# Swapping residues in an antibody Fv against a Stenotrophomonas PH domain-containing protein

The target is a PH domain-containing protein from Stenotrophomonas: MTTKLTREELDQWLQDLALRMKPEAETALAGDIAEIVAGEVEVIEPRVAMVDFDHFHDQVSSLIEELACVGAGKADEPTAR

The starting Fv, numbered sequentially along each chain: VH: QVQLVQSGAEVKKTGSSVKVSCKASGYTFTSYFVHWVRQAPGQALEWMGHFDLKKDEAKYNDKFKGRVTLTVDRSMSTAYMELSSLRSEDTAMYYCKTDYKKREYWGQGTMVTVSS VL: DIVMTQSPDSLAVSLGERATINCKSSQSLYNPRFKLNLLTWYQQKPGQPPKLLIYWASRRASGVPDRFSGSGSGTDFTLTISSLQAEDVAVYYCQNTNKKPYTFGQGTKVEIK

Modelled complex:
Amino acid sequence: MTTKLTREELDQWLQDLALRMKPEAETALAGDIAEIVAGEVEVIEPRVAMVDFDHFHDQVSSLIEELACVGAGKADEPTAR
Amino acid sequence: QVQLVQSGAEVKKTGSSVKVSCKASGYTFTSYFVHWVRQAPGQALEWMGHFDLKKDEAKYNDKFKGRVTLTVDRSMSTAYMELSSLRSEDTAMYYCKTDYKKREYWGQGTMVTVSS
Amino acid sequence: DIVMTQSPDSLAVSLGERATINCKSSQSLYNPRFKLNLLTWYQQKPGQPPKLLIYWASRRASGVPDRFSGSGSGTDFTLTISSLQAEDVAVYYCQNTNKKPYTFGQGTKVEIK
């Protein structure tokens, strides 16, 4: 059995992913962003507790949408830190 | 000024191989994927595979049964697609495609004609 | 492989009228990891490579006029051109971008009536 992450460990991993992905998203479009993020997510998915699945997928979905907007010429959109 | 420039048209015999190049210019070769897509005359588009520049690995459409090899030369900012054991049905326009700064760029296409 | 089937094969529409293209996939294009339908639409004019129109079933690519819209989910998708212009004469392709191989539909040719 794979050891499951706590909610706090999962949230930290998600925050770290967001920080790593922002430079990647300066170039990539939606299809490639989805594939890049899928590759990153694949590593952690077995460690996500069942109670956290909906939260995890909500956060990944939100991240992908944010990454699609990075570098798209939205001058007023704040850059996440 | 950003562009993908592909090698010239090829005429090949059945059973031989072809290697198409796709040179990136006007930017650093930093895209994450280079996709290869072909289109036979009057036919639909067909995805052949992609090269992941970050992981340095290729993924292929199994339809080609290992006849396709995708490589890159980072020093030349060039991607390559090699198709072996050519058949007449491989006659098509071959395209490379990549992303840069949130835009999708396609090469001009390379016509490969296969005859017996 | 996911089979992508477009209808109709060709379509003639008067200038300024609505054009509607349907695309059906043999398997769902909904990706639960992302809560998105990973379906892409392309426009291709003669002698040119394809041009990206719509990604994630409904999101318009940069520089694409707002008369182009995508809708649908699961296995059934639609590209709509709300007011056809002369420059919209092209072949339109849907593409599965959820699961490799990333297969295309057979294309729909749009012409002026």

All structures and binding effects here are computed predictions, not laboratory measurements.

## Candidate 1

Problem: True or false: heavy D99N with light K35N/Y102L is predicted to favor binding over the starting design.

Solution: False; predicted binding is far worse. In the starting design, heavy Asp99 hydrogen-bonds to the backbone of target Leu29, light Lys35 forms a salt bridge with target Asp58, and light Tyr102 hydrogen-bonds to target Glu35. Asparagine cannot supply the lysine's charge, nor leucine the tyrosine's hydroxyl. The variant has no reliable pose, so these losses are only plausible causes.

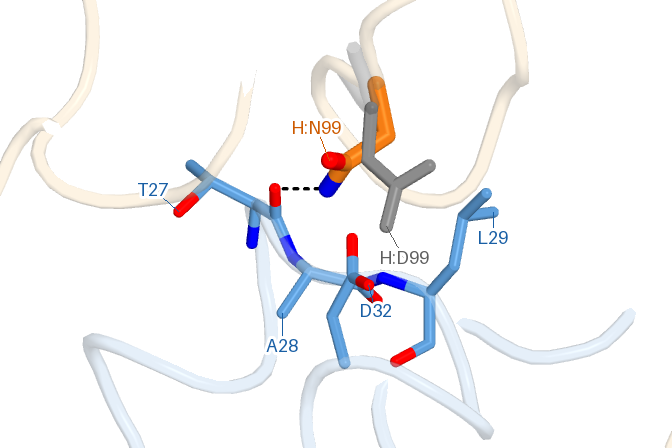
Heavy D99N near target Thr27, Ala28, Leu29 and Asp32, with the old side chain gray, the new one orange and the target blue. The close-ups each come from a single predicted structure, whose polar contacts are dashed; a bond that most other predictions lack is treated as absent in the text.

## Candidate 2

Problem: Estimate whether heavy E104M improves, impairs or maintains predicted binding.

Solution: It likely impairs it. Heavy Glu104, in CDR-H3, rests against target Leu29. Methionine might seem a better neighbor for leucine, but the model cannot place this variant with confidence. The glutamate may help organize its own lysine- and arginine-rich loop.

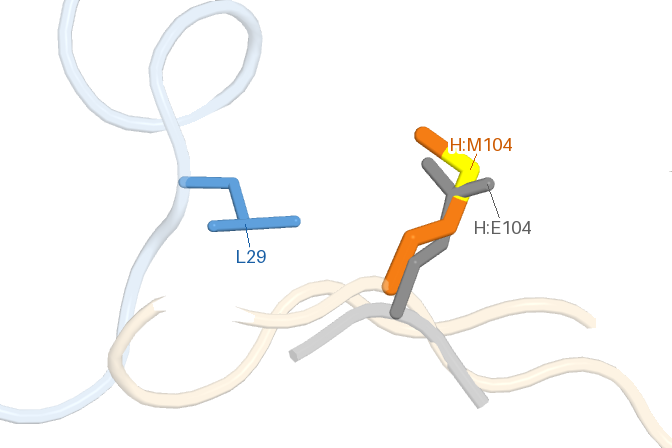
Heavy E104M beside target Leu29, overlaid on the earlier design's pose.

## Candidate 3

Problem: Give me a call on heavy Y32G with light F34R/L38V: keep, cut or indifferent?

Solution: Cut; predicted binding worsens sharply. Heavy Tyr32 lies against target Glu24 and Ile36, while light Phe34 covers a hydrophobic patch of target Ala34, Val37, Ala38, Val60 and Ile64. Light Leu38 has no consistent contact. No dependable pose emerges, but deleting one ring and putting a charge on that patch could both be costly.

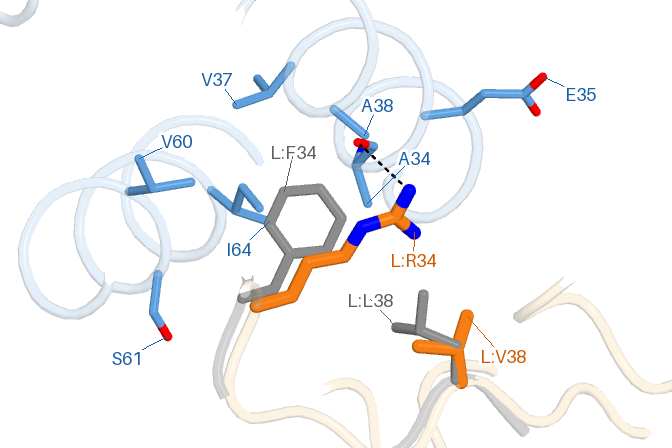
Light F34R/L38V with target Ala34, Val37, Ala38, Val60 and Ile64.

## Candidate 4

Problem: Assess whether heavy F33H/K102N/R103F damages predicted binding.

Solution: It does, severely. Heavy Lys102 hydrogen-bonds to the backbone of target Ala25, Ala28, Ala68 and Val70, a network that the shorter, neutral asparagine probably cannot span. Heavy Phe33 sits against target Asp32, Glu35 and Ile36, and heavy Arg103 only grazes target Leu29. The new pose is uncertain, and no one swap can be blamed.

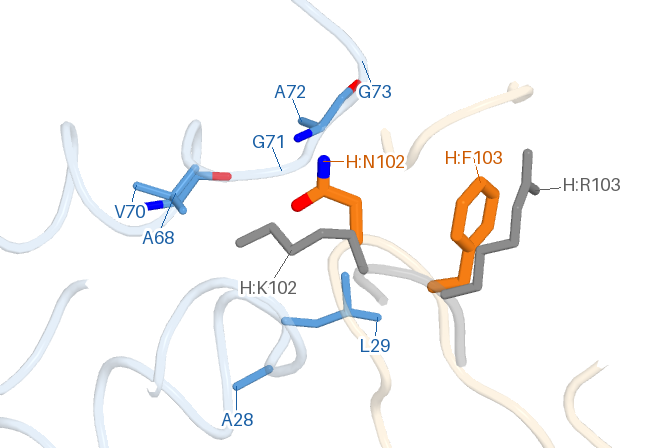
Heavy K102N/R103F overlaid on the earlier design's pose, near target Ala28, Leu29, Ala68 and Val70.

## Candidate 5

Problem: Should I expect heavy F33L/D99S with light R33Q to leave predicted binding intact, or change it?

Solution: Change it, much for the worse. The swaps remove heavy Phe33's flat ring, shorten heavy Asp99 at the target Leu29 backbone, and neutralize light Arg33, which pairs with target Glu45. Any of these could matter, and there is no trustworthy pose to distinguish them.

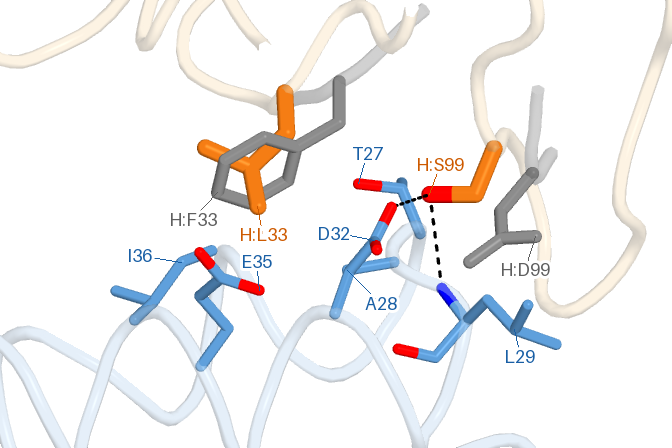
Heavy F33L/D99S with target Leu29, Asp32, Glu35 and Ile36.

## Candidate 6

Problem: After heavy S31T/Y100N/R103I, how well is this binder predicted to bind?

Solution: Probably less well than before. Heavy Ser31 and Tyr100 merely brush target Thr27, as heavy Arg103 does target Leu29. Such slight contacts do not explain the decline, and the variant's placement is unresolved.

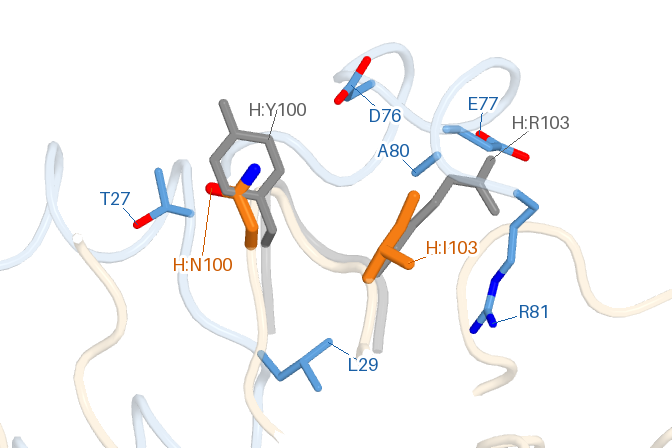
Heavy Y100N/R103I with target residues including Thr27 and Leu29.

## Candidate 7

Problem: True or false: relative to the running best, heavy D99N/Y100F with light Y102L would favor binding in the model.

Solution: False; it is predicted to disfavor binding, again without a settled pose. As in candidate 1, heavy Asp99 loses its charge and light Tyr102 loses the hydroxyl that meets target Glu35. The decline is smaller here, which may reflect keeping light Lys35's salt bridge, although heavy Y100F also differs.

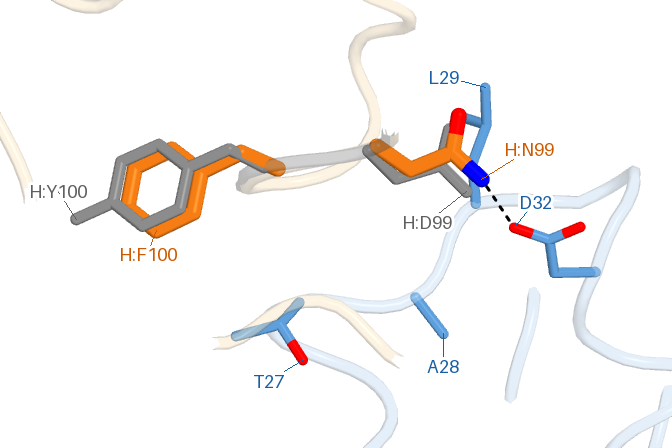
Heavy D99N/Y100F near target Thr27, Ala28, Leu29 and Asp32.

## Candidate 8

Problem: Estimate whether heavy Y32F improves, impairs or maintains predicted binding.

Solution: It likely improves it, and this becomes the running best. The CDR-H1 ring gives up its hydrogen bond to target Glu24 but still lies against Glu24 and Ile36, and now also meets target Ala28. Light Arg33 gains contact with target Val41. The ring's packing seems to matter more than its hydroxyl.

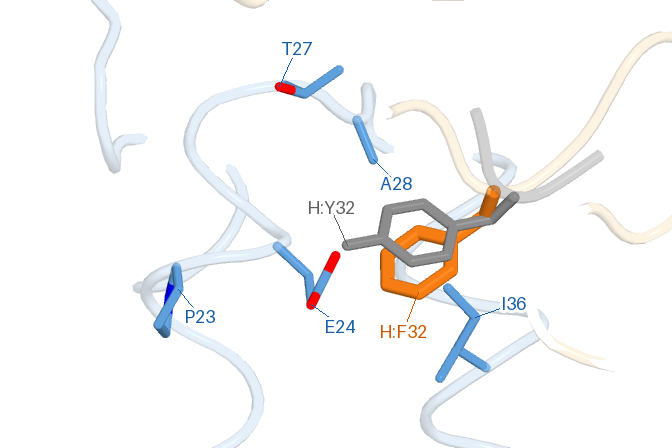
Heavy Y32F with target Glu24, Ala28 and Ile36.

## Candidate 9

Problem: Give me a call on heavy F32Y/R103Q with light S58D: keep, cut or indifferent?

Solution: Keep; predicted binding improves, and all three swaps carry forward. Heavy Tyr32 returns against target Glu24 and Ile36, without the Ala28 contact or its original hydrogen bond. Heavy Arg103 touches target Ala75 in the previous design, whereas glutamine only skims it. Light position 58 has no regular contact either way.

The contacts do not explain the gain. Since Tyr32 alone would restore the starting sequence, the benefit presumably comes from one or both of the other swaps.

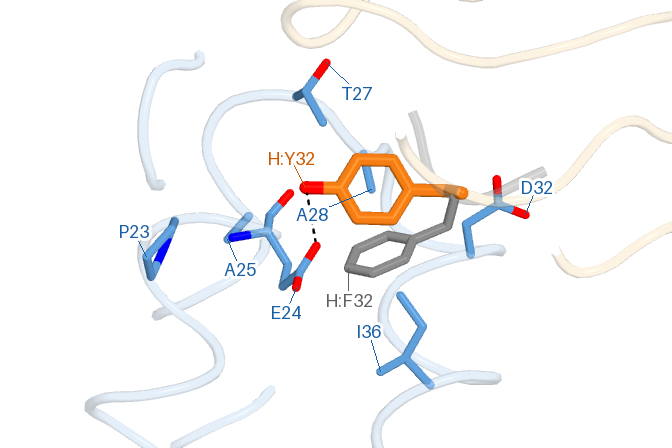
Heavy F32Y with target Glu24, Ala28 and Ile36.

## Candidate 10

Problem: Assess whether heavy F33Y damages predicted binding.

Solution: It does; predicted binding suffers badly. Tyrosine meets the same target residues as phenylalanine, Asp32, Glu35 and Ile36, while light Leu36 loses touch with target Glu65. That small shift hardly accounts for the drop. One possibility is that the added hydroxyl is crowded, or buried without a partner.

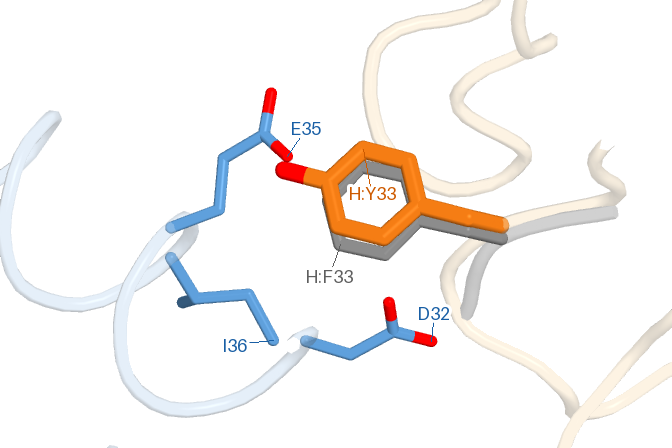
Heavy F33Y against target Asp32, Glu35 and Ile36.

## Candidate 11

Problem: Should I expect light F34V to leave predicted binding intact, or change it?

Solution: Change it, greatly for the worse. Valine retains only target Ala38 and Ile64, losing Ala34, Val37, Val60 and the backbone hydrogen bond to Ser61. A few contacts appear elsewhere, but heavy His35 loses its hydrogen bond to target Asp32. Valine is probably too short to fill the patch, letting the whole interface shift.

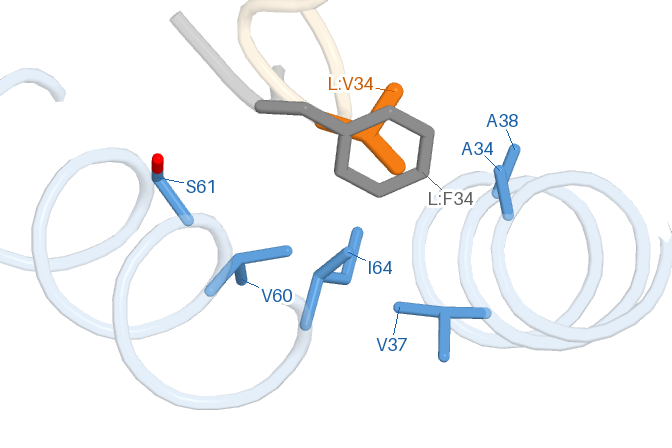
Light F34V with target Ala34, Val37, Ala38, Val60, Ser61 and Ile64.

## Candidate 12

Problem: After heavy E104I, how well is this binder predicted to bind?

Solution: Probably far less well than before. Isoleucine presses against target Leu29, which the glutamate only grazes in the running best. However, heavy Lys102 loses its contact with target Glu26 and its backbone pairing with target Thr27. Together with E104M, this suggests that Glu104 supports the loop in a way these hydrophobic side chains cannot.

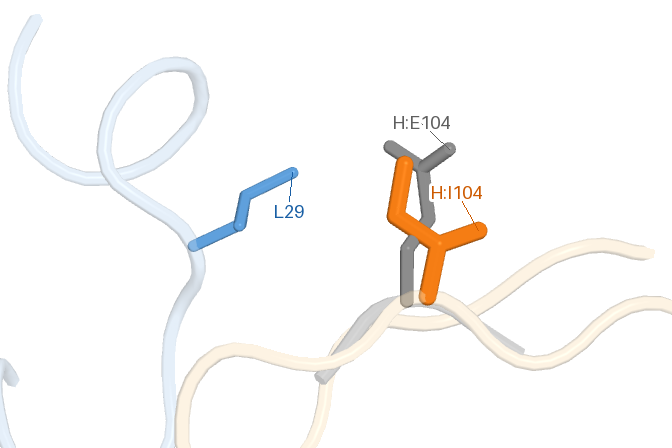
Heavy E104I beside target Leu29.

## Candidate 13

Problem: True or false: relative to the running best, light F34L/K35R/A61F would favor binding in the model.

Solution: True, and all three swaps carry forward. Light Leu34 gives up target Val60 and Ser61 but holds Ala34, Val37, Ala38 and Ile64, more of the patch than valine reaches. Light Arg35 forms salt bridges with both target Asp54 and Asp58, where lysine pairs only with Asp58. Light Phe61, in CDR-L2, adds a hydrophobic contact with target Leu29. Each is chemically reasonable, but their contributions cannot be separated.

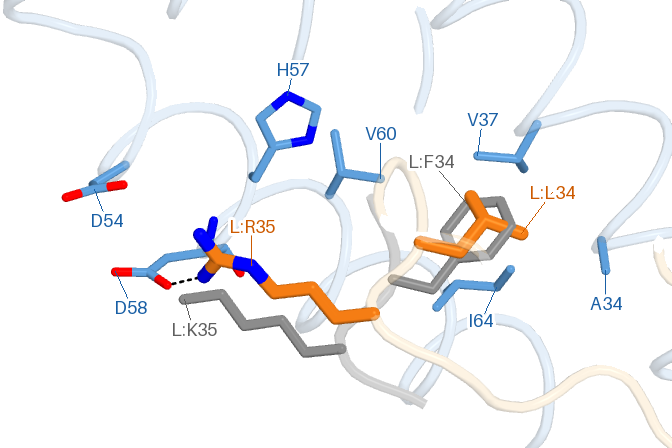
Light F34L/K35R with target Ala34, Val37, Asp54, Asp58 and Ile64.

## Candidate 14

Problem: Estimate whether heavy T30N/D52N/Y100H improves, impairs or maintains predicted binding.

Solution: It likely improves it, giving a new running best. Heavy positions 30 and 100 just brush target Thr27 before and after, and heavy position 52 makes no lasting contact. Removing a negative charge might help against this acidic target, but the contacts offer no explanation.

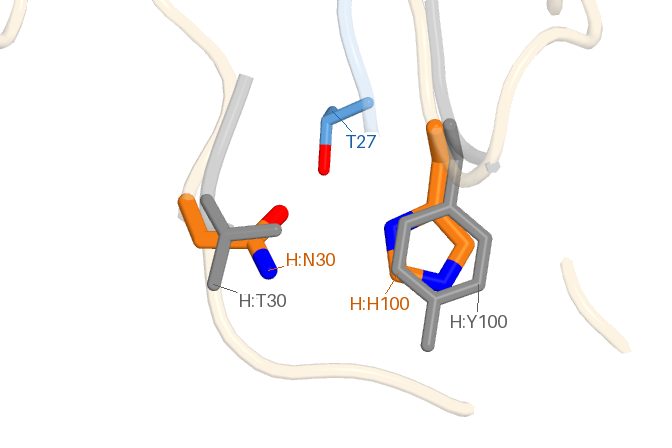
Heavy T30N/Y100H near target Thr27.

## Candidate 15

Problem: Give me a call on light R33K/L36N/Y102K: keep, cut or indifferent?

Solution: Indifferent; predicted binding is about flat, so the running best stays. Light Lys33 preserves the salt bridge to target Glu45, while light Asn36 largely gives up leucine's contact with target Ile64. Light Lys102 trades tyrosine's hydrogen bond to target Glu35 for a salt bridge, but heavy His50 loses its hold on that glutamate. Gains and losses may cancel.

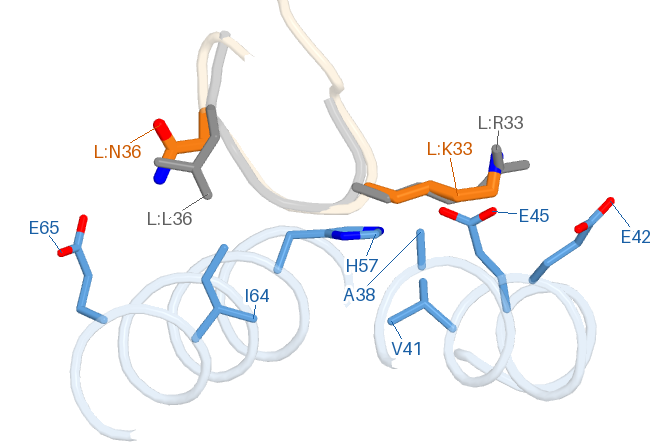
Light R33K/L36N with target Val41, Glu42, Glu45, Ile64 and Glu65.

## Candidate 16

Problem: Assess whether light L34Y/Y55L/Y102K damages predicted binding.

Solution: It does, heavily, and no convincing pose is found. Light L34Y brings a hydroxyl to the hydrophobic patch, and light Y55L removes a framework ring that rests on target Ala30. Light Y102K also appears in the neutral candidate 15, so the other two swaps are likelier causes, though neither is isolated.

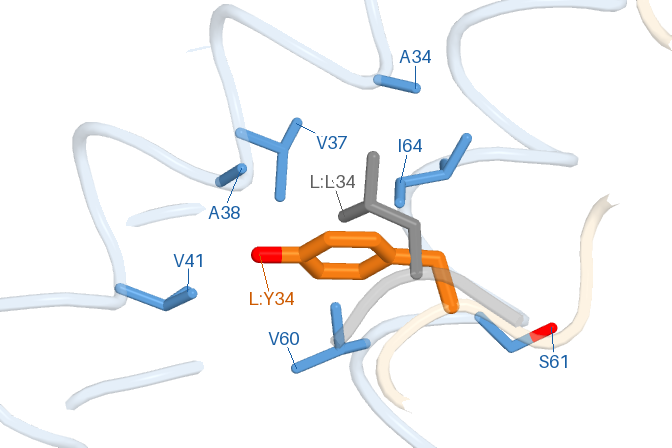
Light L34Y with target Ala34, Val37, Ala38 and Ile64.

## Candidate 17

Problem: Should I expect heavy F29L with light R33K/L36N to leave predicted binding intact, or change it?

Solution: Change it, for the better, and all three swaps are kept. Light Lys33 retains the salt bridge to target Glu45. Light Asn36 exchanges contact with target Ile64 for a hydrogen bond to target Glu65, which light Trp56 now also touches. Heavy position 29 has no stable contact before or after. Compared with candidate 15, the advantage could come from keeping light Tyr102, from an indirect effect of heavy F29L, or from both.

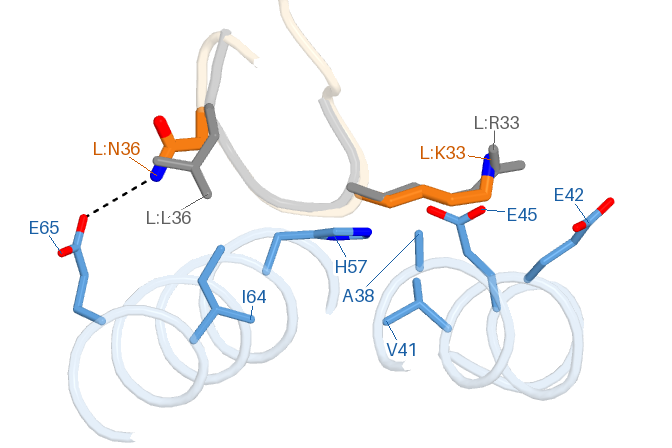
Light R33K/L36N with target Val41, Glu42, Glu45, Ile64 and Glu65.

## What this target wants from a binder

Candidate 17 is the best design overall, with a confidently modelled interface and far better predicted binding than the start. It carries heavy F29L/T30N/D52N/Y100H/R103Q and light R33K/F34L/K35R/L36N/S58D/A61F.

Its sequence: VH: QVQLVQSGAEVKKTGSSVKVSCKASGYTLNSYFVHWVRQAPGQALEWMGHFNLKKDEAKYNDKFKGRVTLTVDRSMSTAYMELSSLRSEDTAMYYCKTDHKKQEYWGQGTMVTVSS VL: DIVMTQSPDSLAVSLGERATINCKSSQSLYNPKLRNNLLTWYQQKPGQPPKLLIYWADRRFSGVPDRFSGSGSGTDFTLTISSLQAEDVAVYYCQNTNKKPYTFGQGTKVEIK

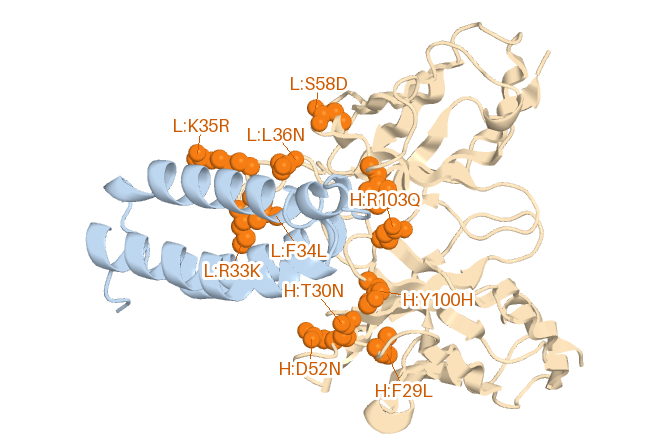
The final complex, with the target pale blue, the binder pale orange and side chains that differ from the start as orange spheres.

The predictions favor hydrophobic packing flanked by partners for the target's acidic residues. Light position 34 suits leucine or phenylalanine on the patch around target Val37 and Ile64. Heavy position 33 prefers phenylalanine to tyrosine, while heavy position 32 accepts either. Light Tyr55, Trp56 and Phe61 cover target Leu29, Ala30 and the nearby helix surface.

Around this core, the favored designs keep positive side chains at light 33 for target Glu45, light 35 for target Asp54 and Asp58, light 59 for target Glu65, light 100 for target Glu35, and heavy 54 for target Glu24. Heavy His35 and His50 and light Asn36 and Tyr102 add hydrogen bonds to target carboxylates. In CDR-H3, heavy Asp99 and Lys102 grip the target's backbone. Many of these roles rest on modelled contacts alone or on combined swaps.

The clearest things to avoid, each predicted to hurt on its own, are tyrosine at heavy 33, valine at light 34, and methionine or isoleucine in place of heavy Glu104.